The starting design is a nanobody directed at an ArdA family antirestriction protein from Enterobacteriaceae, and it sits against the target with all three CDR loops and part of its framework. The structures and binding effects described here come from computer modelling, not from measurement.

Target sequence, possibly a single domain of the protein: MHTVTTPAVYVGTYHKYNCGSLAGQWLDVTDFDDEAEFYAACRALHADEAEPELMFQDNEGFPSDMASECHINWAFVEAFKSAEENHQAVVGGLYRRLRF

Starting nanobody: QVQLVESGGGLVQPGGSLRLSCAASGITGSIRIMGWYRQAPGKQRELVARSSSSGNTYYADSVKGRFTISRDNDKSTVYLQMNSLKPEDTAVYYCNIAERYAGSEYLDESWGQGTQVTVSS

Here is the predicted structure of the unmutated complex.
């Protein structure tokens, strides 16, 4: 298997998390043109809340400390997008060499 | 079919300790989140502790400092160490896991049948 895991977060809210709810959705962060578009999509997922406080209940495809429950290192996301455009699948493992 | 088998429940005096275990089998996705819930008679099920693969850990305020969740990913097993038990901890404790199947936008939850914990003075 030569695939690299695409950075993704499971988007919830602190309210749902504190109530024990896993209501939410996985979003691939590289699908968005910029950080503002990504957060807009996250808020749209939780439109049932008037002022959702977003909480990333899980993540995958990020190096340590590039994502947390409330933060995504957007520089890493942009670096990943650049590596994907440079035929990431052929170079397998390229993103592991990115230092942030 | 995912199957969750809880063990370690029982009767204990106040101040005592118990260790709950939950072994998962039939897993075909990626286990992302593992947790423990409890339900006392006449009450709603409440989240007790949760652990995600990304390292997030949650404890209900009522159990912080007394309970510790841990996981053994190689054995697909989650544990709950319960110390300094109080009568208020009496409940049926349920194991919960959430899987992500490849390509899924969601988490798929599975639940155990529950194990009784009784703290009696």
């Amino acid at each position: 298997m030569h695939t690299v895991t695409t950075p993704a977060v499971y988007v919830g809210t602190y309210h749902k998390y504190n109530c024990g709810s896993l209501a939410g959705q996985w979003l691939d962060v590289t699908d968005f043109d910029d950080e503002a578009e990504f957060y807009a999509a996250c808020r749209a997922l939780h439109a049932d809340e008037a002022e959702p406080e977003l909480m990333f209940q899980d993540n995958e495809g990020f190096p340590s400390d590039m994502a947390s429950e409330c933060h995504i290192n957007w520089a890493f996301v942009e670096a990943f997008k650049s590596a994907e455009e440079n035929h990431q699948a052929v170079v397998g493992g390229l993103y592991r060499r990115l230092r942030f | 079919q995912v199957q969750l088998v809880e063990s370690g429940g029982g009767l204990v005096q106040p101040g005592g300790s118990l260790r709950l275990s939950c072994a998962a089998s039939g897993i075909t996705g990626s286990i992302r989140i593992m947790g423990w819930y409890r339900q006392a008679p006449g009450k709603q099920r409440e989240l007790v502790a949760r652990s995600s693969s990304s390292g997030n850990t949650y404890y209900a305020d009522s159990v912080k400092g007394r309970f510790t969740i841990s996981r053994d990913n190689d054995k697909s097993t989650v544990y709950l160490q319960m110390n300094s038990l109080k009568p208020e901890d009496t409940a049926v404790y349920y194991c919960n896991i959430a899987e992500r199947y490849a390509g899924s936008e969601y988490l798929d939850e599975s639940w155990g049948q529950g194990t009784q914990v009784t703290v009696s003075s």

Residues are numbered sequentially along each chain, without an antibody numbering scheme. From CDR1, Arg32 forms a salt bridge with the target's Asp58, and Ile33 rests against the same aspartate. In CDR2, Ser52 and Ser54 also meet Asp58, Arg50 reaches the target's Gly20, Leu22 and Gln57, and Tyr58 lies against its Tyr17. The framework residues Tyr37 and Leu47 contact the Gly20 loop. From CDR3, Arg100 pairs with the target's Glu60, Glu105 engages Gln25 and Trp26, Leu107 lies on Tyr10 and Trp26, and Glu109 touches Leu22.

Each trial makes one or two replacements in the nanobody and is compared with the incumbent, the best design up to that point.

The first trial combines I33F in CDR1 with Y58F in CDR2, and it comes out ahead in the prediction. Where Ile33 reaches only the target's Asp58, Phe33 also spreads over Tyr17, Leu22 and Gln57. Phe58, lacking the tyrosine hydroxyl, keeps its contact with the target's Tyr17 and adds Asn18. Nearby, the binder's Arg50 trades its hydrogen bond to Gln57 for one to the Tyr17 backbone, while Ser52 and Ser54 loosen their hold on Asp58. Broader nonpolar packing around Tyr17 is a plausible cause of the gain, though neither replacement can be credited alone. Both are carried forward in the new incumbent.

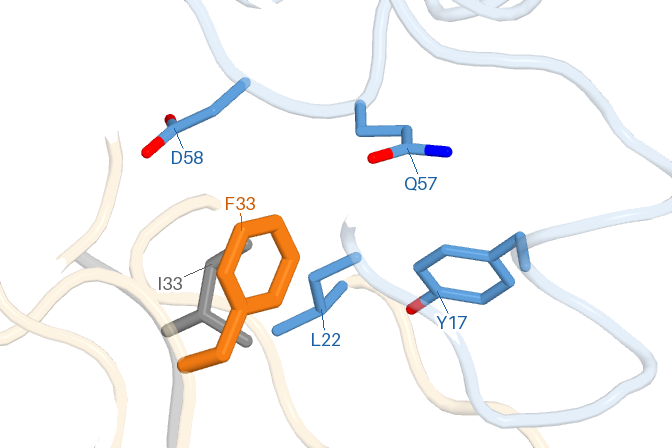
I33F beside the target's Tyr17, Leu22, Gln57 and Asp58, with the old side chain in gray, the new one in orange and target residues in blue. Each close-up shows one of several predicted models, with close polar atoms joined by dashes; a bond that most other predictions lack is treated as absent in the text.

Trial 2 makes E105H in CDR3, and predicted binding is essentially unchanged. Glu105 packs against and hydrogen bonds to the target's Gln25, while its backbone bonds to the backbone of Trp26. Histidine gives up Gln25, but keeps the main-chain pairing and adds a hydrogen bond to the Trp26 backbone. The pairing may matter more here than the side chain. The incumbent stays.

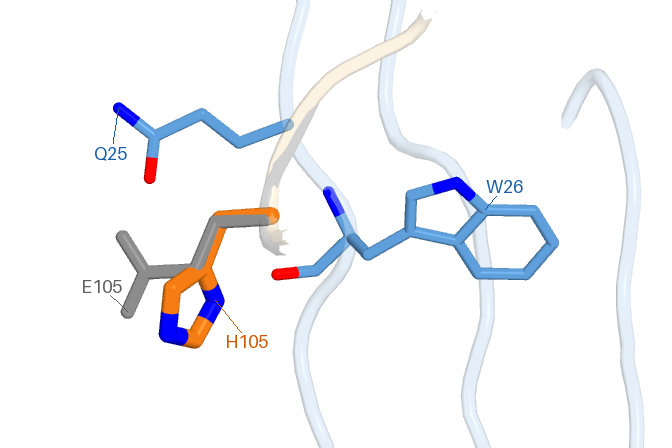
E105H with the target's Gln25 and Trp26.

With N56Q in CDR2, trial 3 comes out level with the incumbent. Asn56 only grazes the target's Glu69, and glutamine, the same amide on a longer stem, does no more. With little to gain or lose at this spot, Asn56 is retained.

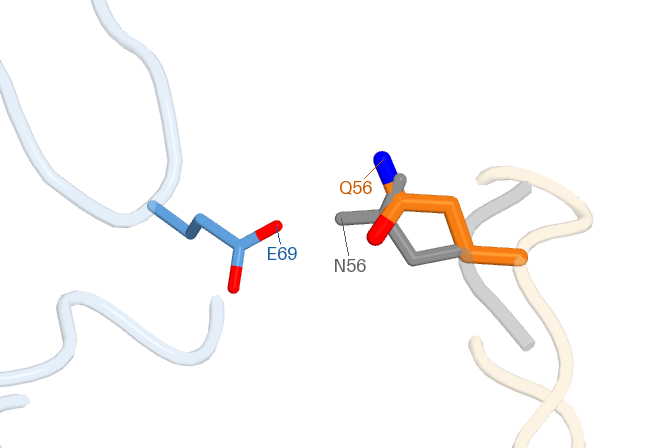
N56Q near the target's Glu69.

Trial 4 introduces R50Y in CDR2, and the modelled interaction gets much weaker. Arg50 lies along the target's Tyr17 and Leu22 and hydrogen bonds to the backbone at Tyr17 and Gly20. Tyrosine preserves the packing and finds a hydrogen bond to Gln57, but makes neither backbone bond, and the binder's Glu105 also loses touch with Gln25. Arginine's guanidinium group can donate to several carbonyl oxygens at once, a role that a single hydroxyl apparently cannot take over.

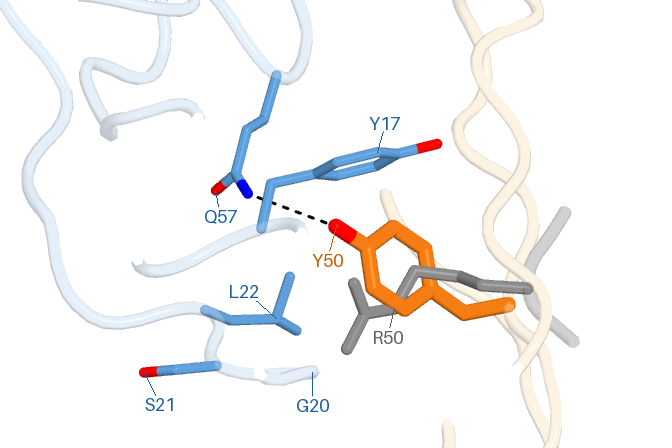
R50Y among the target's Tyr17, Gly20, Ser21, Leu22 and Gln57.

In trial 5 the same position receives R50I, which is predicted to diminish binding sharply. The variant cannot be placed reliably on the target, so there are no new contacts to read. Isoleucine is short and its side chain has no donor, which fits the idea that this site needs both reach and hydrogen bonding to the target's backbone. Arg50 remains.

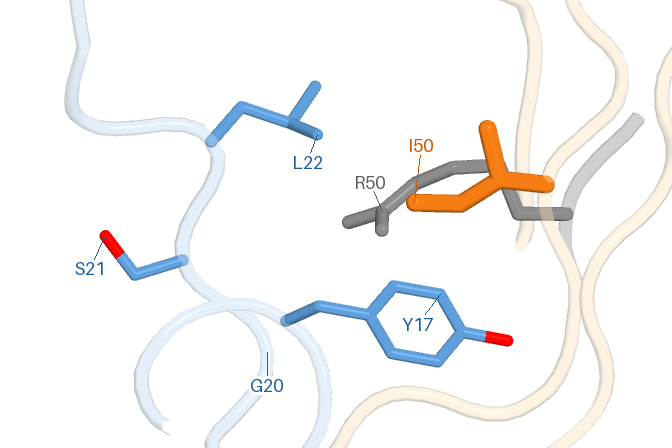
R50I with the target's Tyr17, Gly20, Ser21 and Leu22.

Trial 6 pairs S104L with E105N in CDR3 and comes out behind in the prediction. Ser104 brushes the target's Trp26, whereas leucine finds no lasting contact. Asn105 keeps the main-chain pairing and packs against Gln25 and Trp26, but lacks the hydrogen bond to Gln25. Farther away, the binder's Phe58 loses Asn18 and Arg50 loses its bond to the Tyr17 backbone. An exposed leucine or an altered loop shape could be responsible, but the two replacements cannot be separated. Neither is kept.

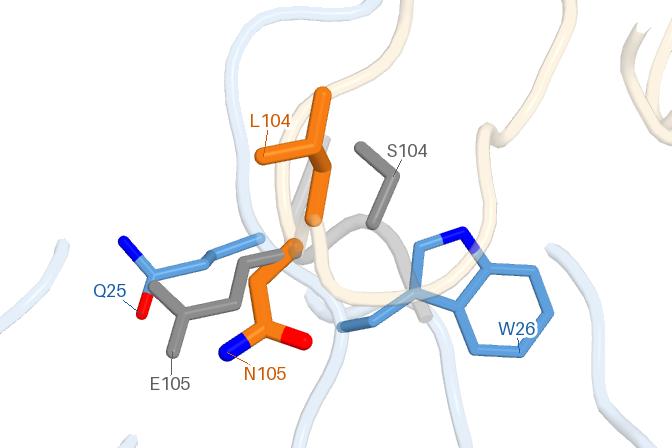
S104L and E105N beside the target's Gln25 and Trp26.

Trial 7 makes F33M in CDR1, and predicted binding is weaker. Methionine still reaches the target's Leu22 and Gln57, but not Tyr17 or Asp58, and the binder's Arg50 loses its contacts with Tyr17 too. Both side chains are hydrophobic, so the difference probably lies in shape: a broad, rigid ring spans this patch and may support its neighbours better than a flexible chain does. Phe33 holds its place.

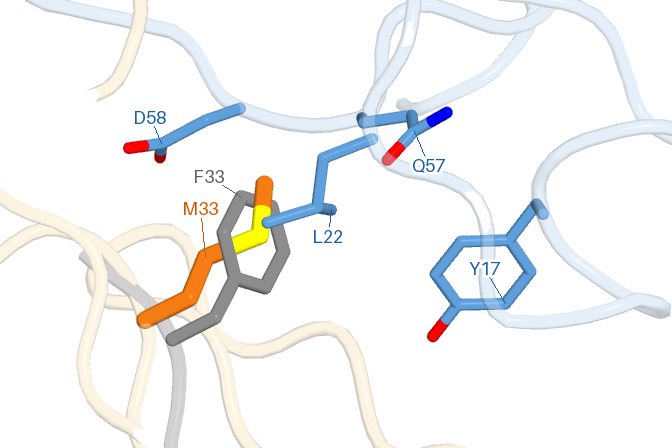
F33M with the target's Tyr17, Leu22, Gln57 and Asp58.

F58I, the CDR2 replacement in trial 8, comes out far behind the incumbent. Isoleucine touches the target's Tyr17 but no longer Asn18. Again the binder's Arg50 comes away from Tyr17, and Tyr37 stops packing against Gly20. A flat aromatic face seems to suit this helical stretch of the target much better than a branched aliphatic group, so Phe58 is retained.

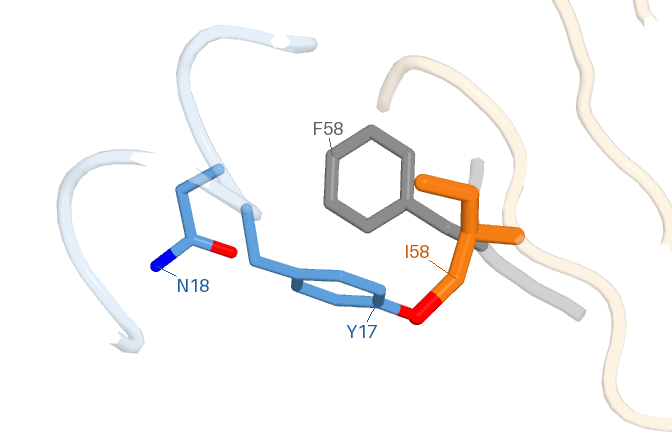
F58I against the target's Tyr17 and Asn18.

Trial 9 joins R32K in CDR1 with S104N in CDR3, and the modelled interaction becomes far weaker. Arg32 forms salt bridges with the target's Asp58 and Glu60, bonds to the Asn59 backbone between them, and packs against Trp26. Lysine keeps Glu60 and Trp26 but lets go of Asp58 and Asn59. Asn104 skims Trp26 much as serine does. The contacts point toward position 32, where a compact ammonium group may be unable to span both acids, although this trial does not isolate it. Both replacements are dropped.

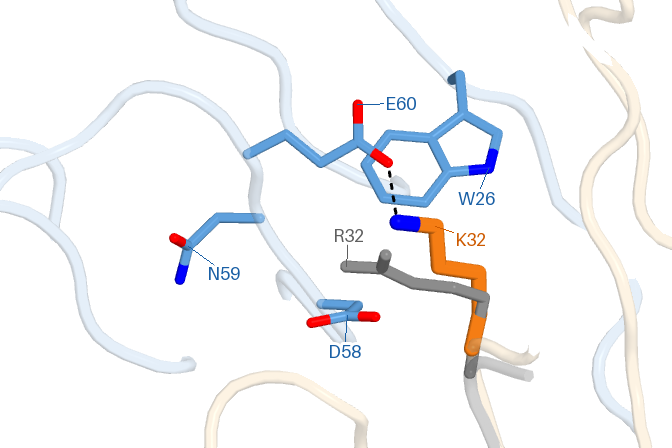
R32K with the target's Trp26, Asp58, Asn59 and Glu60.

Trial 10 places S52R in CDR2, and it is predicted to boost binding. In the incumbent, Ser52 has no consistent contact with the target. Arginine reaches out to form a salt bridge with the target's Glu69, while the binder's Phe33 gives up its contact with Asp58. The gain probably comes from pairing a long, positive side chain with an acid that had been largely unused. This design becomes the incumbent.

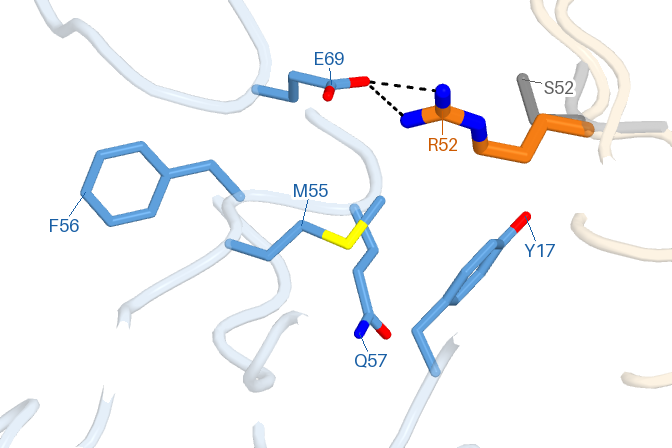
S52R with the target's Tyr17, Met55, Phe56, Gln57 and Glu69.

In trial 11, E105P in CDR3 leaves the modelled interaction about where it was. Proline loses the glutamate's contacts with the target's Gln25, yet the main-chain hydrogen bond with Trp26 survives. Since proline has no backbone NH, that bond presumably uses its carbonyl oxygen, which any residue can supply. The incumbent keeps Glu105.

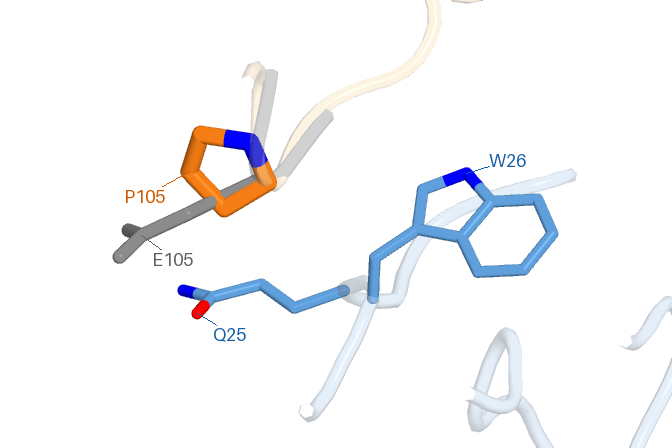
E105P beside the target's Gln25 and Trp26.

Trial 12 makes E109Q in CDR3, and predicted binding is much weaker. Glutamine rests on the target's Leu22 as glutamate does, and even adds a hydrogen bond to the Gly20 backbone. Elsewhere the interface shifts: the framework gains contacts with Tyr17 and Gly20, while the binder's Arg32 stops packing on Trp26 and Glu60, and Phe33 leaves Gln57. The local contacts do not explain so large a loss. The negative charge may help hold the binder in a favorable arrangement, and Glu109 stays.

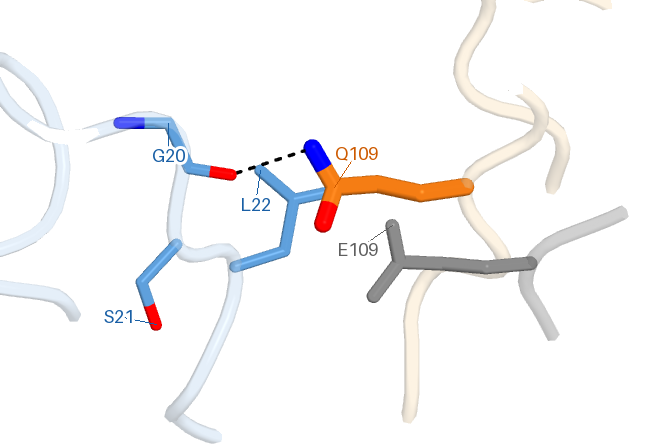
E109Q with the target's Gly20, Ser21 and Leu22.

Trial 13 combines R52K in CDR2 with S104G in CDR3, and the pair comes out behind in the prediction. Lys52 bonds to the backbone of the target's Gln57 instead of forming the salt bridge with Glu69. Gly104 remains at the fringe of Trp26, while the adjacent Glu105 loses its contacts with Gln25. The missing salt bridge is a reasonable suspect, but glycine could also loosen the loop, so the cause is unresolved. The incumbent is unchanged.

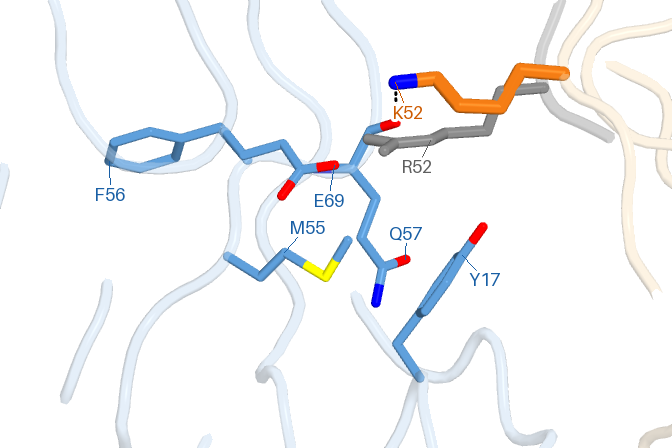
R52K with the target's Tyr17, Met55, Phe56, Gln57 and Glu69.

With L107V in CDR3, trial 14 falls far behind in the prediction. Leu107 in the incumbent packs against the target's Tyr10 and Leu22, and the valine variant yields no dependable binding pose. Valine is also nonpolar, but it is a carbon shorter and branches next to the backbone, so it may fail to reach this hydrophobic patch. Leucine is kept.

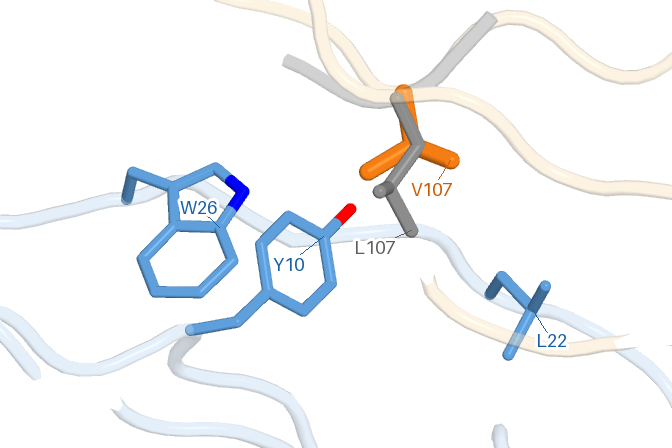
L107V, laid onto the earlier design's pose, with the target's Tyr10, Leu22 and Trp26.

Trial 15 introduces S54K in CDR2, and the modelled interaction gets stronger. Ser54 makes no persistent contact in the incumbent, whereas lysine hydrogen bonds to both the side chain and the backbone of the target's Asn59. Its positive charge may also suit a stretch flanked by Asp58 and Glu60, though no salt bridge appears. The binder's Arg50 loses its bond to the Tyr17 backbone, which suggests that this particular bond is dispensable. Lys54 is carried forward in the new incumbent.

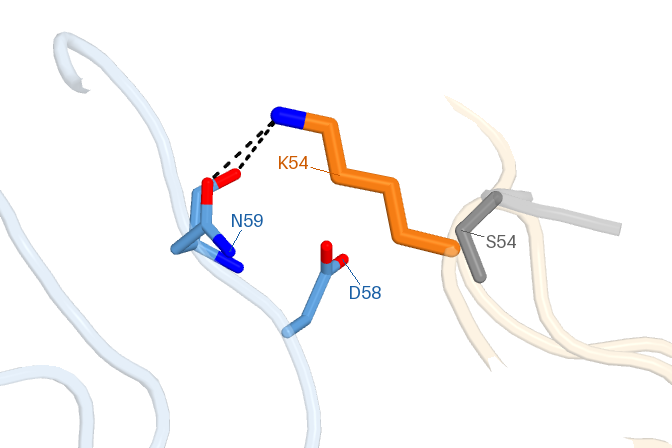
S54K beside the target's Asp58 and Asn59.

L107K in CDR3, tested in trial 16, is predicted to diminish binding greatly. The leucine's packing on the target's Tyr10 and Leu22 gives way to a complex whose arrangement is too uncertain to interpret. Lysine has ample length, but it would bring a charge to a nonpolar patch, so reach alone is probably not enough. The replacement is discarded.

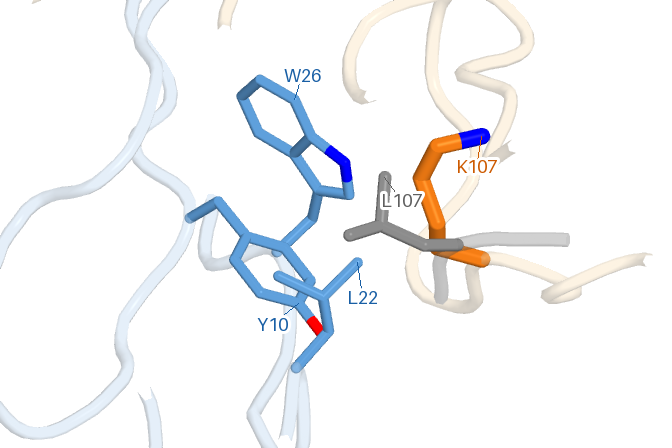
L107K with the target's Tyr10, Leu22 and Trp26.

Trial 17 makes R52M in CDR2, and predicted binding is far weaker. In this incumbent, Arg52 packs against and hydrogen bonds to the target's Tyr17 as well as pairing with Glu69. Methionine packs on Tyr17 and Gln57 but makes neither polar interaction. The binder's Phe33 also loses Tyr17, and Lys54 loses its bond to the Asn59 side chain. Serine, lysine and methionine all miss Glu69, which supports the inference that arginine's charged tip does the useful work. Arg52 stays.

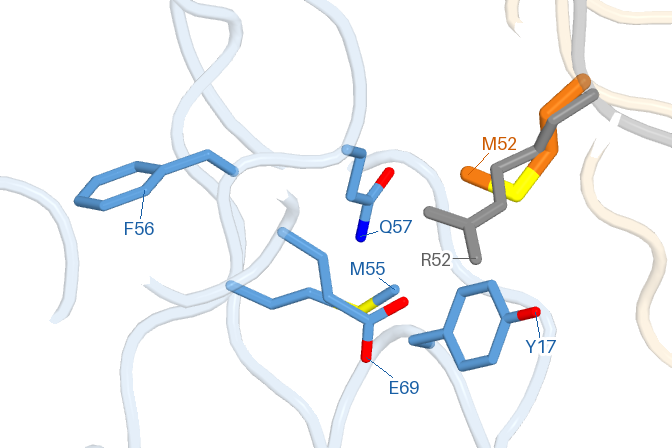
R52M with the target's Tyr17, Met55, Phe56, Gln57 and Glu69.

In trial 18, L107G in CDR3 makes the modelled interaction much weaker. Glycine removes the side chain that covers the target's Tyr10 and Leu22, and the prediction settles on no trustworthy pose. Taken with valine and lysine, this suggests that the position needs a nonpolar group of about leucine's size and shape. The incumbent stands.

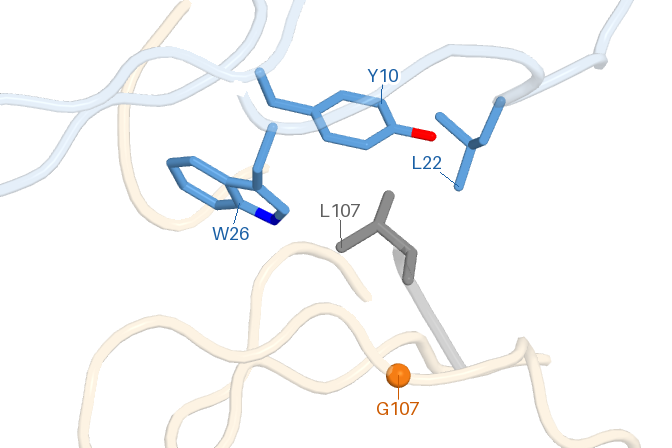
L107G, laid onto the earlier design's pose, with the target's Tyr10, Leu22 and Trp26.

Trial 19 makes E105T in CDR3, with no appreciable change in predicted binding. Threonine loses the contacts with the target's Gln25 and retains the main-chain bond with Trp26. Histidine, proline and threonine differ widely in chemistry, yet each is tolerated as a lone replacement, so the backbone appears to be the main contribution of this position. Glu105 is left in place.

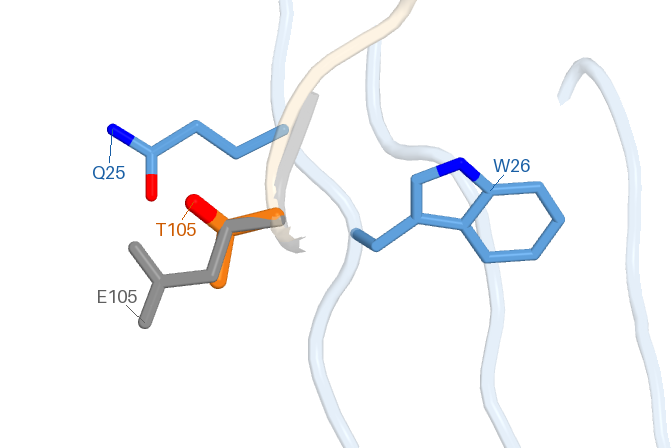
E105T beside the target's Gln25 and Trp26.

The best design overall is the one from trial 15, carrying I33F, S52R, S54K and Y58F. Its interface is modelled with confidence, and its predicted binding is far stronger than that of the starting nanobody.

Final nanobody: QVQLVESGGGLVQPGGSLRLSCAASGITGSIRFMGWYRQAPGKQRELVARSRSKGNTFYADSVKGRFTISRDNDKSTVYLQMNSLKPEDTAVYYCNIAERYAGSEYLDESWGQGTQVTVSS

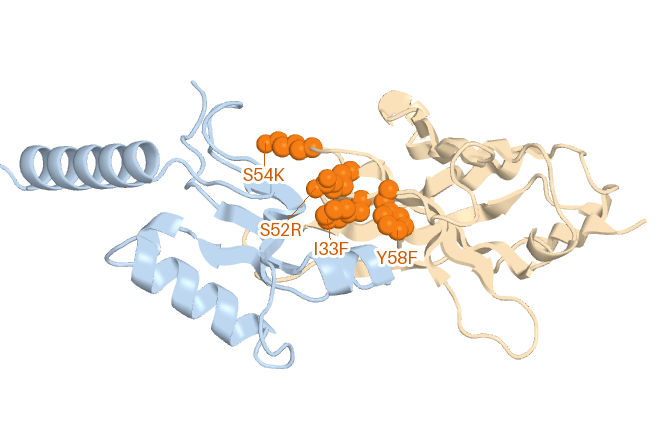
The whole final complex, with the target in pale blue, the binder in pale orange and the side chains that differ from the start as orange spheres.

Against this target, the predictions favor a binder that covers the surface around Tyr10, Tyr17 and Leu22 with well-fitting nonpolar groups. That means aromatic rings at binder positions 33 and 58, with phenylalanine in both, and leucine at 107. They also favor long, positive side chains for the polar sites: Arg50 toward the backbone at the target's Gly20, Arg52 toward Glu69, Lys54 toward Asn59 and, on less direct evidence, Arg32 across Asp58 and Glu60. The binder's Arg100 also pairs with Glu60, and Tyr37 and Leu47 meet Gly20, but these positions are untested. Position 105 accepts varied side chains while its backbone pairs with the target's Trp26, and position 56 accepts either amide.

The predictions argue against swapping the rings for aliphatic chains, shortening or charging Leu107, putting uncharged residues at 50 or 52, and neutralizing Glu109. They also advise caution with lysine as a stand-in for arginine and with replacing Ser104, since those changes appear only together in designs that are predicted to bind more weakly.